Target, a cyclic nucleotide-binding protein from Pseudonocardiaceae: MDGQPVRLRDGRTVFVTRVSPADAEELGEALVEADRDTLYRRFCGPPPKVTPRLLAHLTELDFDRRYALVARDEAGKGVAIARYEATIQPGVAEIAVAVKPGWRRAGLATALVTKLAEAASRHGFSEFAATYLADNRAVADLLDSAGARRVITDGLADAAVRLPSQTSTVDL

Starting design, a 69-residue minibinder: DEAIASVLLTRKLRVMIFDGLSEEEILREIENYKKRFKEGRIPGSYNLSPETIDRLFELMKEYLEELLQ

Predicted starting complex, target first:
């Protein structure tokens, strides 16, 4: 079984790997078949068209300015994805996380975001920012517990949070 | 705040590129978007000084240059 095992609070185990071009087909199928709420959560707004160029953008990563992790169940099926992506401002990265409904509220999003935060800190980022639906309590709770500051306008929340210091290594 | 604005501007730029707009069309949209941003009609634009907004939009154009290479 490939990937780093992560035990969830509900007793299930997922295997976390870096996203690679080999994931493009599964990701494309998931994006085409996903319901509108799931896509809105992932893209924080209307989704882009699913094209080969979008899929290449999402899976051909340098793991420096763009970094993504996928969590898979014991059968190898993707159940969550999280990524950060550099913005126009040095030191600031956008974060996005999507967890399948049956896998929510078990600590999976927190585990993925924590891994991303460690990686982002190593690569010179000092701050994450995200846009999410204002009624998305799971994302709001995650970001608020990390000390995020938040602005809500027209049903969308925009939040930012400072990343932990690079001088401390967090073993998870 | 400034981090939130950076995410919004980066996403706006990438959508235009993936939608196939030409560089000329993108630059025109950037100027139109800057006006709306200064008017305070865009989430994340509140409480930013005019000079901060100018700097962010210059970064946006610089980032466009990187993406087109």
């Amino acid at each position: 079984m490939d990937g780093q095992p992560v035990r969830l609070r509900d007793g299930r185990t997922v295997f976390v790997t870096r996203v690679s071009p080999a994931d493009a087909e599964e990701l494309g199928e998931a994006l085409v078949e996903a319901d509108r709420d799931t896509l809105y959560r992932r893209f924080c707004g209307p989704p882009p068209k699913v094209t080969p160029r979008l899929l290449a953008h999402l899976t051909e990563l340098d793991f420096d300015r763009r970094y993504a992790l996928v969590a898979r169940d014991e059968a190898g099926k993707g159940v969550a994805i999280a990524r950060y992506e550099a913005t126009i401002q040095p030191g600031v990265a956008e974060i996005a996380v999507a967890v399948k409904p049956g896998w929510r509220r078990a600590g999976l999003a927190t585990a993925l975001v924590t891994k991303l935060a460690e990686a982002a800190s190593r690569h010179g980022f000092s701050e994450f920012a995200a846009t999410y639906l204002a009624d998305n309590r799971a994302v709001a709770d995650l970001l608020d517990s990390a000390g995020a500051r938040r602005v809500i306008t027209d049903g969308l929340a925009d939040a930012a949070v400072r990343l932990p210091s690079q001088t401390s290594t967090v073993d998870l | 705040d400034e981090a939130i604005a950076s995410v919004l501007l980066t996403r706006k730029l990438r959508v235009m590129i993936f939608d196939g707009l030409s560089e000329e069309e993108i630059l025109r949209e950037i100027e139109n978007y800057k006006k709306r941003f200064k008017e305070g009609r865009i989430p994340g634009s509140y409480n930013l000084s005019p000079e901060t907004i100018d700097r962010l939009f210059e970064l946006m154009k610089e980032y466009l240059e990187e993406l087109l290479q």

The binder's first helix lies across target strands bearing Glu85 to Gln89, Glu94, Ala129 and Ala159, and reaches a target helix at Arg53 and His57. Its third helix meets target Ile88. All structures and outcomes here are computed, not measured. Each variant is compared with the parent sequence, the best design up to that point.

## Tyr63 to Asp

Q: Would the Tyr63 to Asp variant hurt the binder's grip on the target?

A: Yes, it is predicted to weaken binding. Either side chain at this third-helix position rests against target Ile88, but a small, charged aspartate probably covers that hydrophobic residue less well than a ring does. Tyr63 stays.

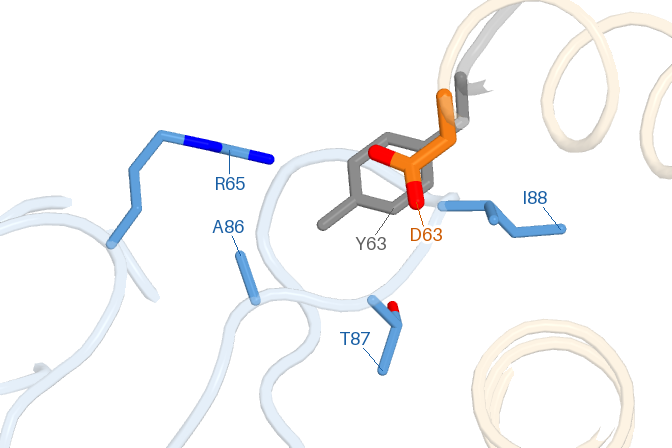
Tyr63 to Asp, with the old side chain gray, the new one orange, and target residues including Ala86 and Ile88 blue. The close-ups each come from a single predicted structure, whose polar contacts are dashed; the text follows the consensus of the predictions, so the two can differ.

## Phe18 to Tyr

Q: Is the Phe18 to Tyr variant going to bind the target worse?

A: No, about equally, by prediction. Phe18, in the first helix, lies against target Arg53 and His57, while tyrosine finds no lasting contact. The contacts don't explain why this costs so little. The parent sequence is unchanged.

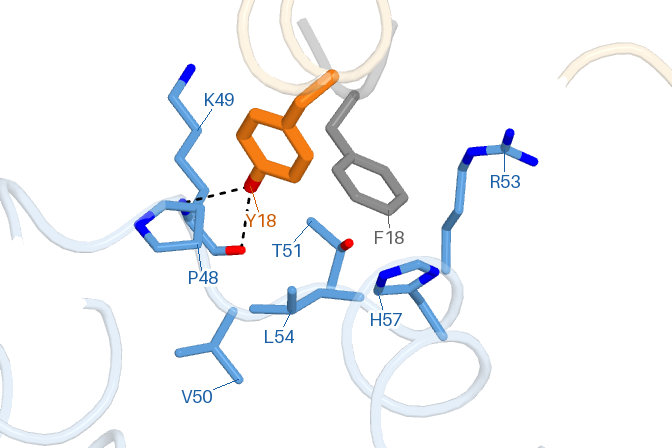
Phe18 to Tyr, with target Arg53, Leu54 and His57.

## Arg11 to Tyr

Q: Can the Arg11 to Tyr variant out-bind the parent sequence?

A: No, it is predicted to fall far short. Arg11, in the first helix, only grazes target Phe43, Cys44 and Thr131, yet with tyrosine the binder cannot be placed reliably. The site may need arginine's charge or flexibility, and Arg11 stays.

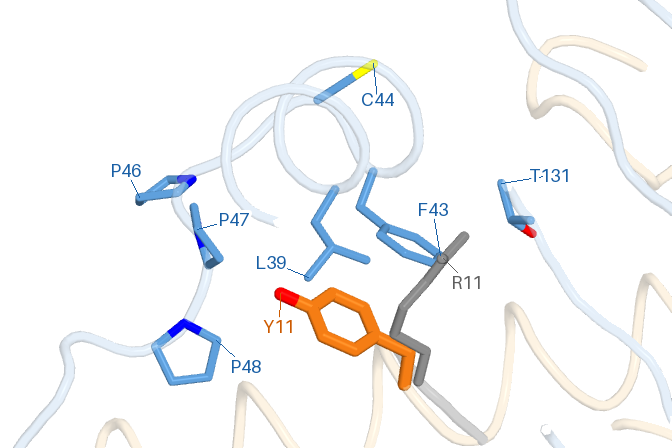
Arg11 to Tyr, with target Phe43, Cys44 and Thr131.

## Ile4 to Leu

Q: Is complex formation with the target favoured or disfavoured by Ile4 to Leu?

A: Neither; predicted formation is about the same. Leucine keeps this first-helix position's contacts with target Asp158 and Ala159 and adds Ala160, while binder Arg14 gains a salt bridge to target Glu94. The two similarly sized hydrophobic side chains seem interchangeable, and Ile4 remains.

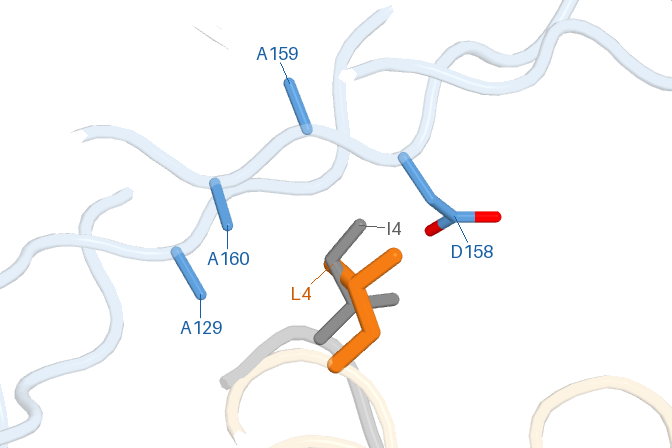
Ile4 to Leu, with target Asp158, Ala159 and Ala160.

## Glu2 to Asp

Q: Does Glu2 to Asp make this binder stickier to the target?

A: No, it is modelled as about equally sticky. Glu2, at the start of the first helix, packs and hydrogen-bonds with target Gln89. The shorter aspartate keeps the charge but hardly reaches that residue, suggesting the bond is dispensable. Glu2 is retained.

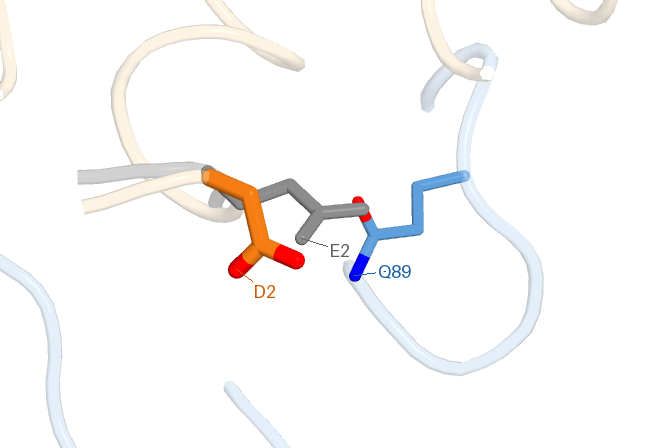
Glu2 to Asp, with target Gln89.

## Met60 to Asp

Q: Does Met60 to Asp, at best estimate, strengthen, weaken or preserve binding?

A: It preserves it, by this computed estimate. Met60, in the third helix, leans on target Ile88, which aspartate only brushes; binder Phe18 meanwhile gains contact with target Leu54. The methionine's contact may be peripheral. The mutation is not kept.

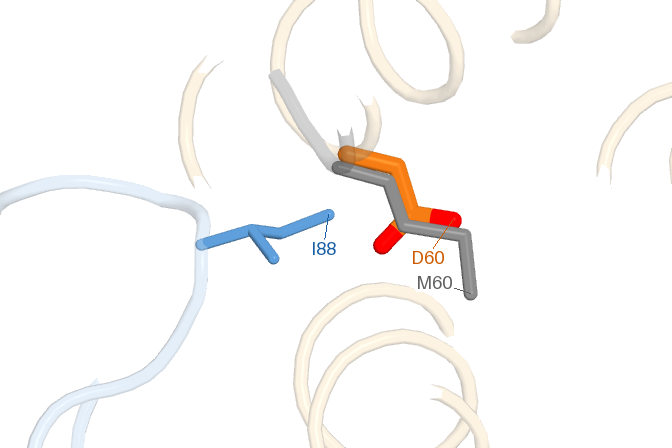
Met60 to Asp, with target Ile88.

## Leu59 to Glu

Q: Would the Leu59 to Glu variant hurt the binder's grip?

A: Yes, weaker binding is expected. Both residues reach target Ile88 from the third helix, and the variant adds a salt bridge from binder Arg14 to target Glu94. The cost of putting a carboxylate against a hydrophobic surface probably outweighs that gain. Leu59 stays.

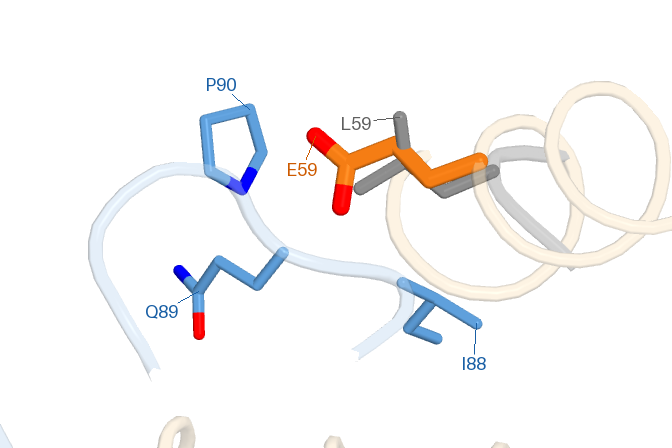
Leu59 to Glu, with target Ile88, Gln89 and Pro90.

## Tyr63 to Leu

Q: Is the Tyr63 to Leu variant going to bind the target worse?

A: Yes, worse, by prediction. Leucine still meets target Ile88, and binder Phe18 picks up target Leu54. Since both aspartate and leucine fall behind, this position may need tyrosine's broad ring or hydroxyl, beyond simple hydrophobicity. Tyr63 remains.

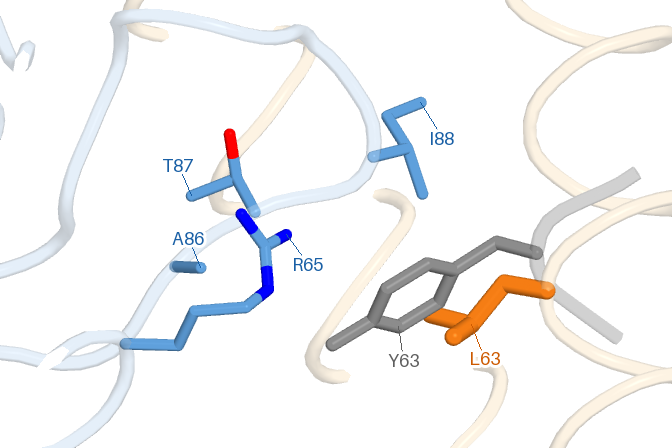
Tyr63 to Leu, with target Arg65, Ala86 and Ile88.

## Thr10 to Ile

Q: Can the Thr10 to Ile variant out-bind the parent sequence?

A: No, its predicted binding falls far short. Thr10, in the first helix, sits against target Thr87 and hydrogen-bonds to the backbone of Ile88. Isoleucine yields no trustworthy bound arrangement, plausibly because it is bulkier and has no hydroxyl for that bond. Thr10 stays.

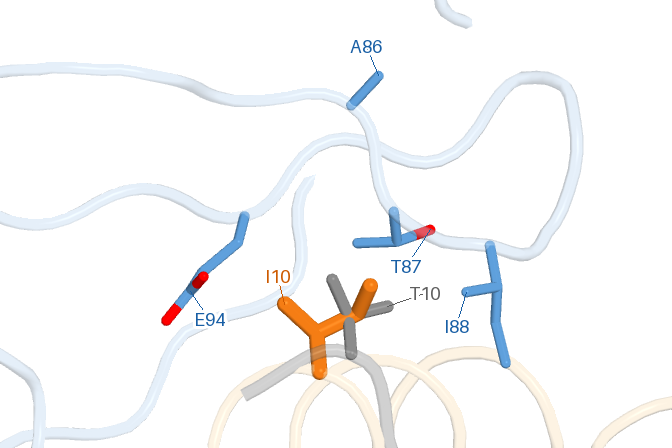
Thr10 to Ile, with target Thr87 and Ile88.

## Val7 to Ala

Q: Is complex formation favoured or disfavoured by Val7 to Ala?

A: Favoured, according to the prediction. Valine, in the first helix, touches target Glu94 and Ala129, whereas alanine touches only Glu94. A smaller side chain may let the helix settle against the strands or crowd the charged glutamate less. This variant becomes the parent sequence.

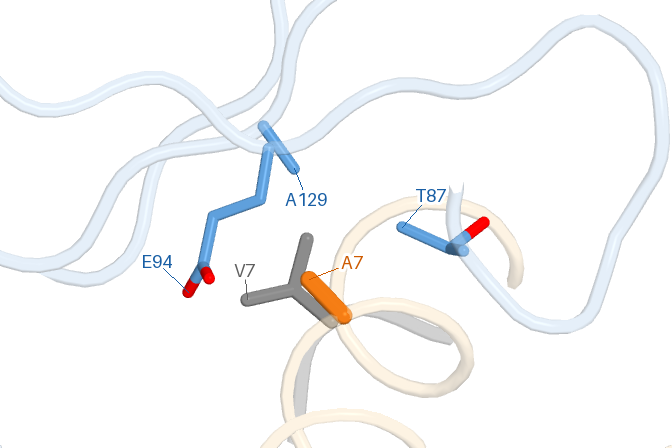
Val7 to Ala, with target Thr87, Glu94 and Ala129.

## Asp19 to Gln

Q: Does Asp19 to Gln make this binder stickier?

A: No, it is predicted to be about equally sticky. Asp19, in the first helix, skims target Pro48 and Lys49, and glutamine makes no consistent contact. This edge position appears to contribute little, and Asp19 is retained.

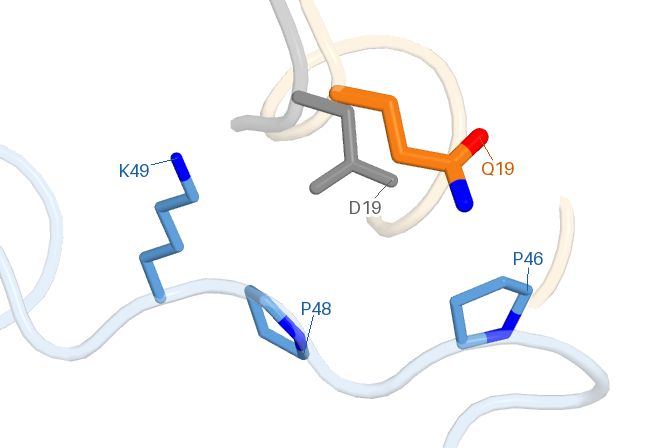
Asp19 to Gln, with target Pro48 and Lys49.

## Glu2 to His

Q: What is the best estimate for Glu2 to His: does it strengthen, weaken or preserve binding?

A: It weakens it, by this computed estimate. Histidine loses the hydrogen bond and most of the contact with target Gln89, though binder Ile4 gains target Ala160. Aspartate lost that bond harmlessly in the earlier parent sequence, so the missing negative charge may be what matters. Glu2 stays.

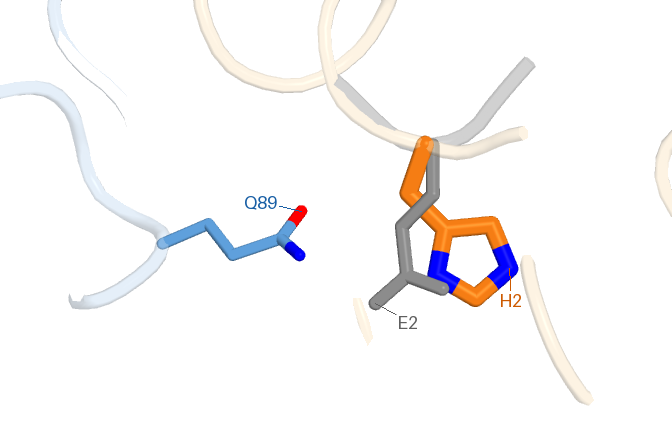
Glu2 to His, with target Gln89.

## Arg14 to Leu

Q: Would the Arg14 to Leu variant hurt the binder's grip?

A: No, it is predicted to improve it. In the parent sequence, this first-helix arginine forms a salt bridge with target Glu85 and a hydrogen bond with His57, but lies near the target's positive Arg66. Leucine only lightly touches His57 and Glu85. Elsewhere, binder Leu8 gains contact with target Cys44 and binder Arg11 hydrogen-bonds to the backbone of target Arg42, while binder Tyr63 loses a hydrogen bond to the backbone of target Ala86. Relief from repulsion, together with the new contacts, may outweigh the lost bonds. The parent sequence now carries Ala7 and Leu14.

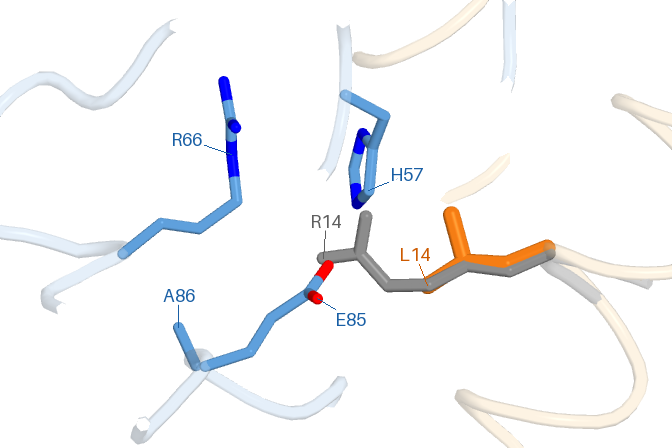
Arg14 to Leu, with target His57, Arg66 and Glu85.

## Ser6 to Lys

Q: Is the Ser6 to Lys variant going to bind the target worse?

A: Yes, far worse, by prediction. Ser6, in the first helix, hydrogen-bonds to target Gln89; with lysine, no dependable complex emerges. There is probably too little room for a long, charged side chain. Ser6 stays.

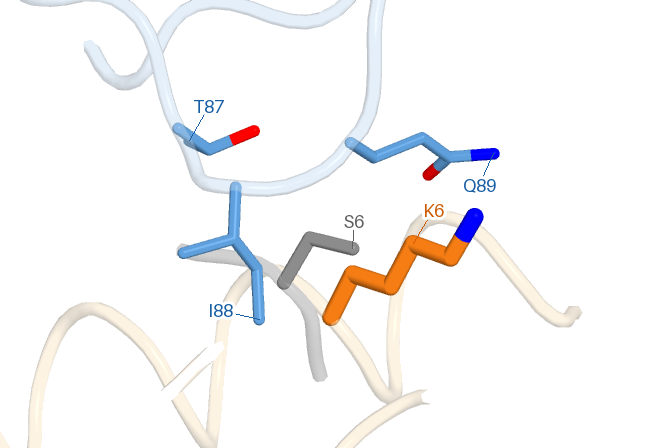
Ser6 to Lys, with target Thr87, Ile88 and Gln89.

## Leu8 to Phe

Q: Can the Leu8 to Phe variant out-bind the parent sequence?

A: No, the prediction is a tie. Both side chains reach from the first helix to Cys44 in a target loop, and the variant adds a hydrogen bond from binder Lys12 to the backbone of target Phe43. The ring seems to fit without clear benefit, so Leu8 remains.

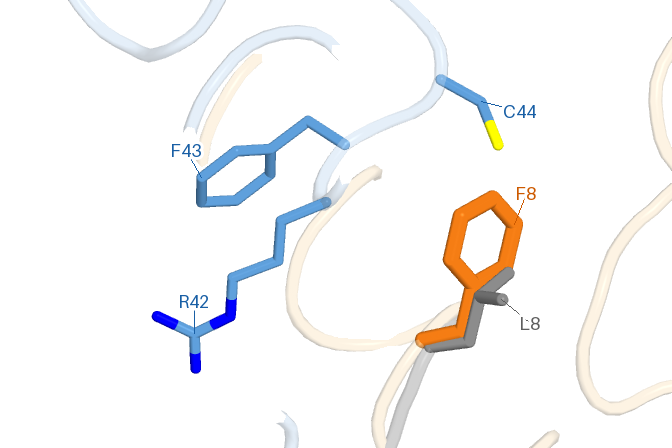
Leu8 to Phe, with target Arg42, Phe43 and Cys44.

## What this target wants

The best design combines Val7 to Ala with Arg14 to Leu and is predicted to bind far better than the start, with a confidently modelled interface.

Final sequence: DEAIASALLTRKLLVMIFDGLSEEEILREIENYKKRFKEGRIPGSYNLSPETIDRLFELMKEYLEELLQ

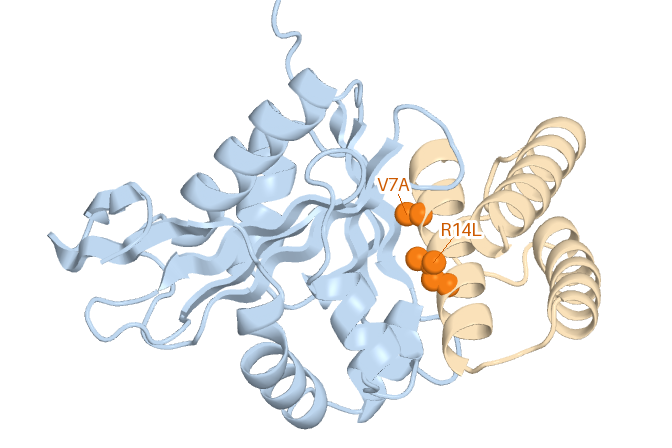
The final complex, with the target pale blue, the binder pale orange, and the changed side chains, Ala7 and Leu14, as orange spheres.

The predictions favour a first helix with compact side chains facing the target's strands: alanine at position 7, and Ser6 and Thr10 hydrogen-bonding to target Gln89 and the Ile88 backbone. They also favour Arg11, which in the final design forms a salt bridge with target Glu94 and hydrogen bonds with Thr131 and the Arg42 backbone. At position 14, near target Arg66, leucine is preferred to arginine. Position 2 does better with an acidic residue than with histidine, and in the third helix Leu59 and Tyr63 are the preferred cover for target Ile88.

Binder positions 4, 8, 18, 19 and 60 each tolerate the one substitution tried. The predictions argue against acidic residues at 59 or 63 and leucine at 63, and most strongly against lysine at 6, isoleucine at 10 and tyrosine at 11.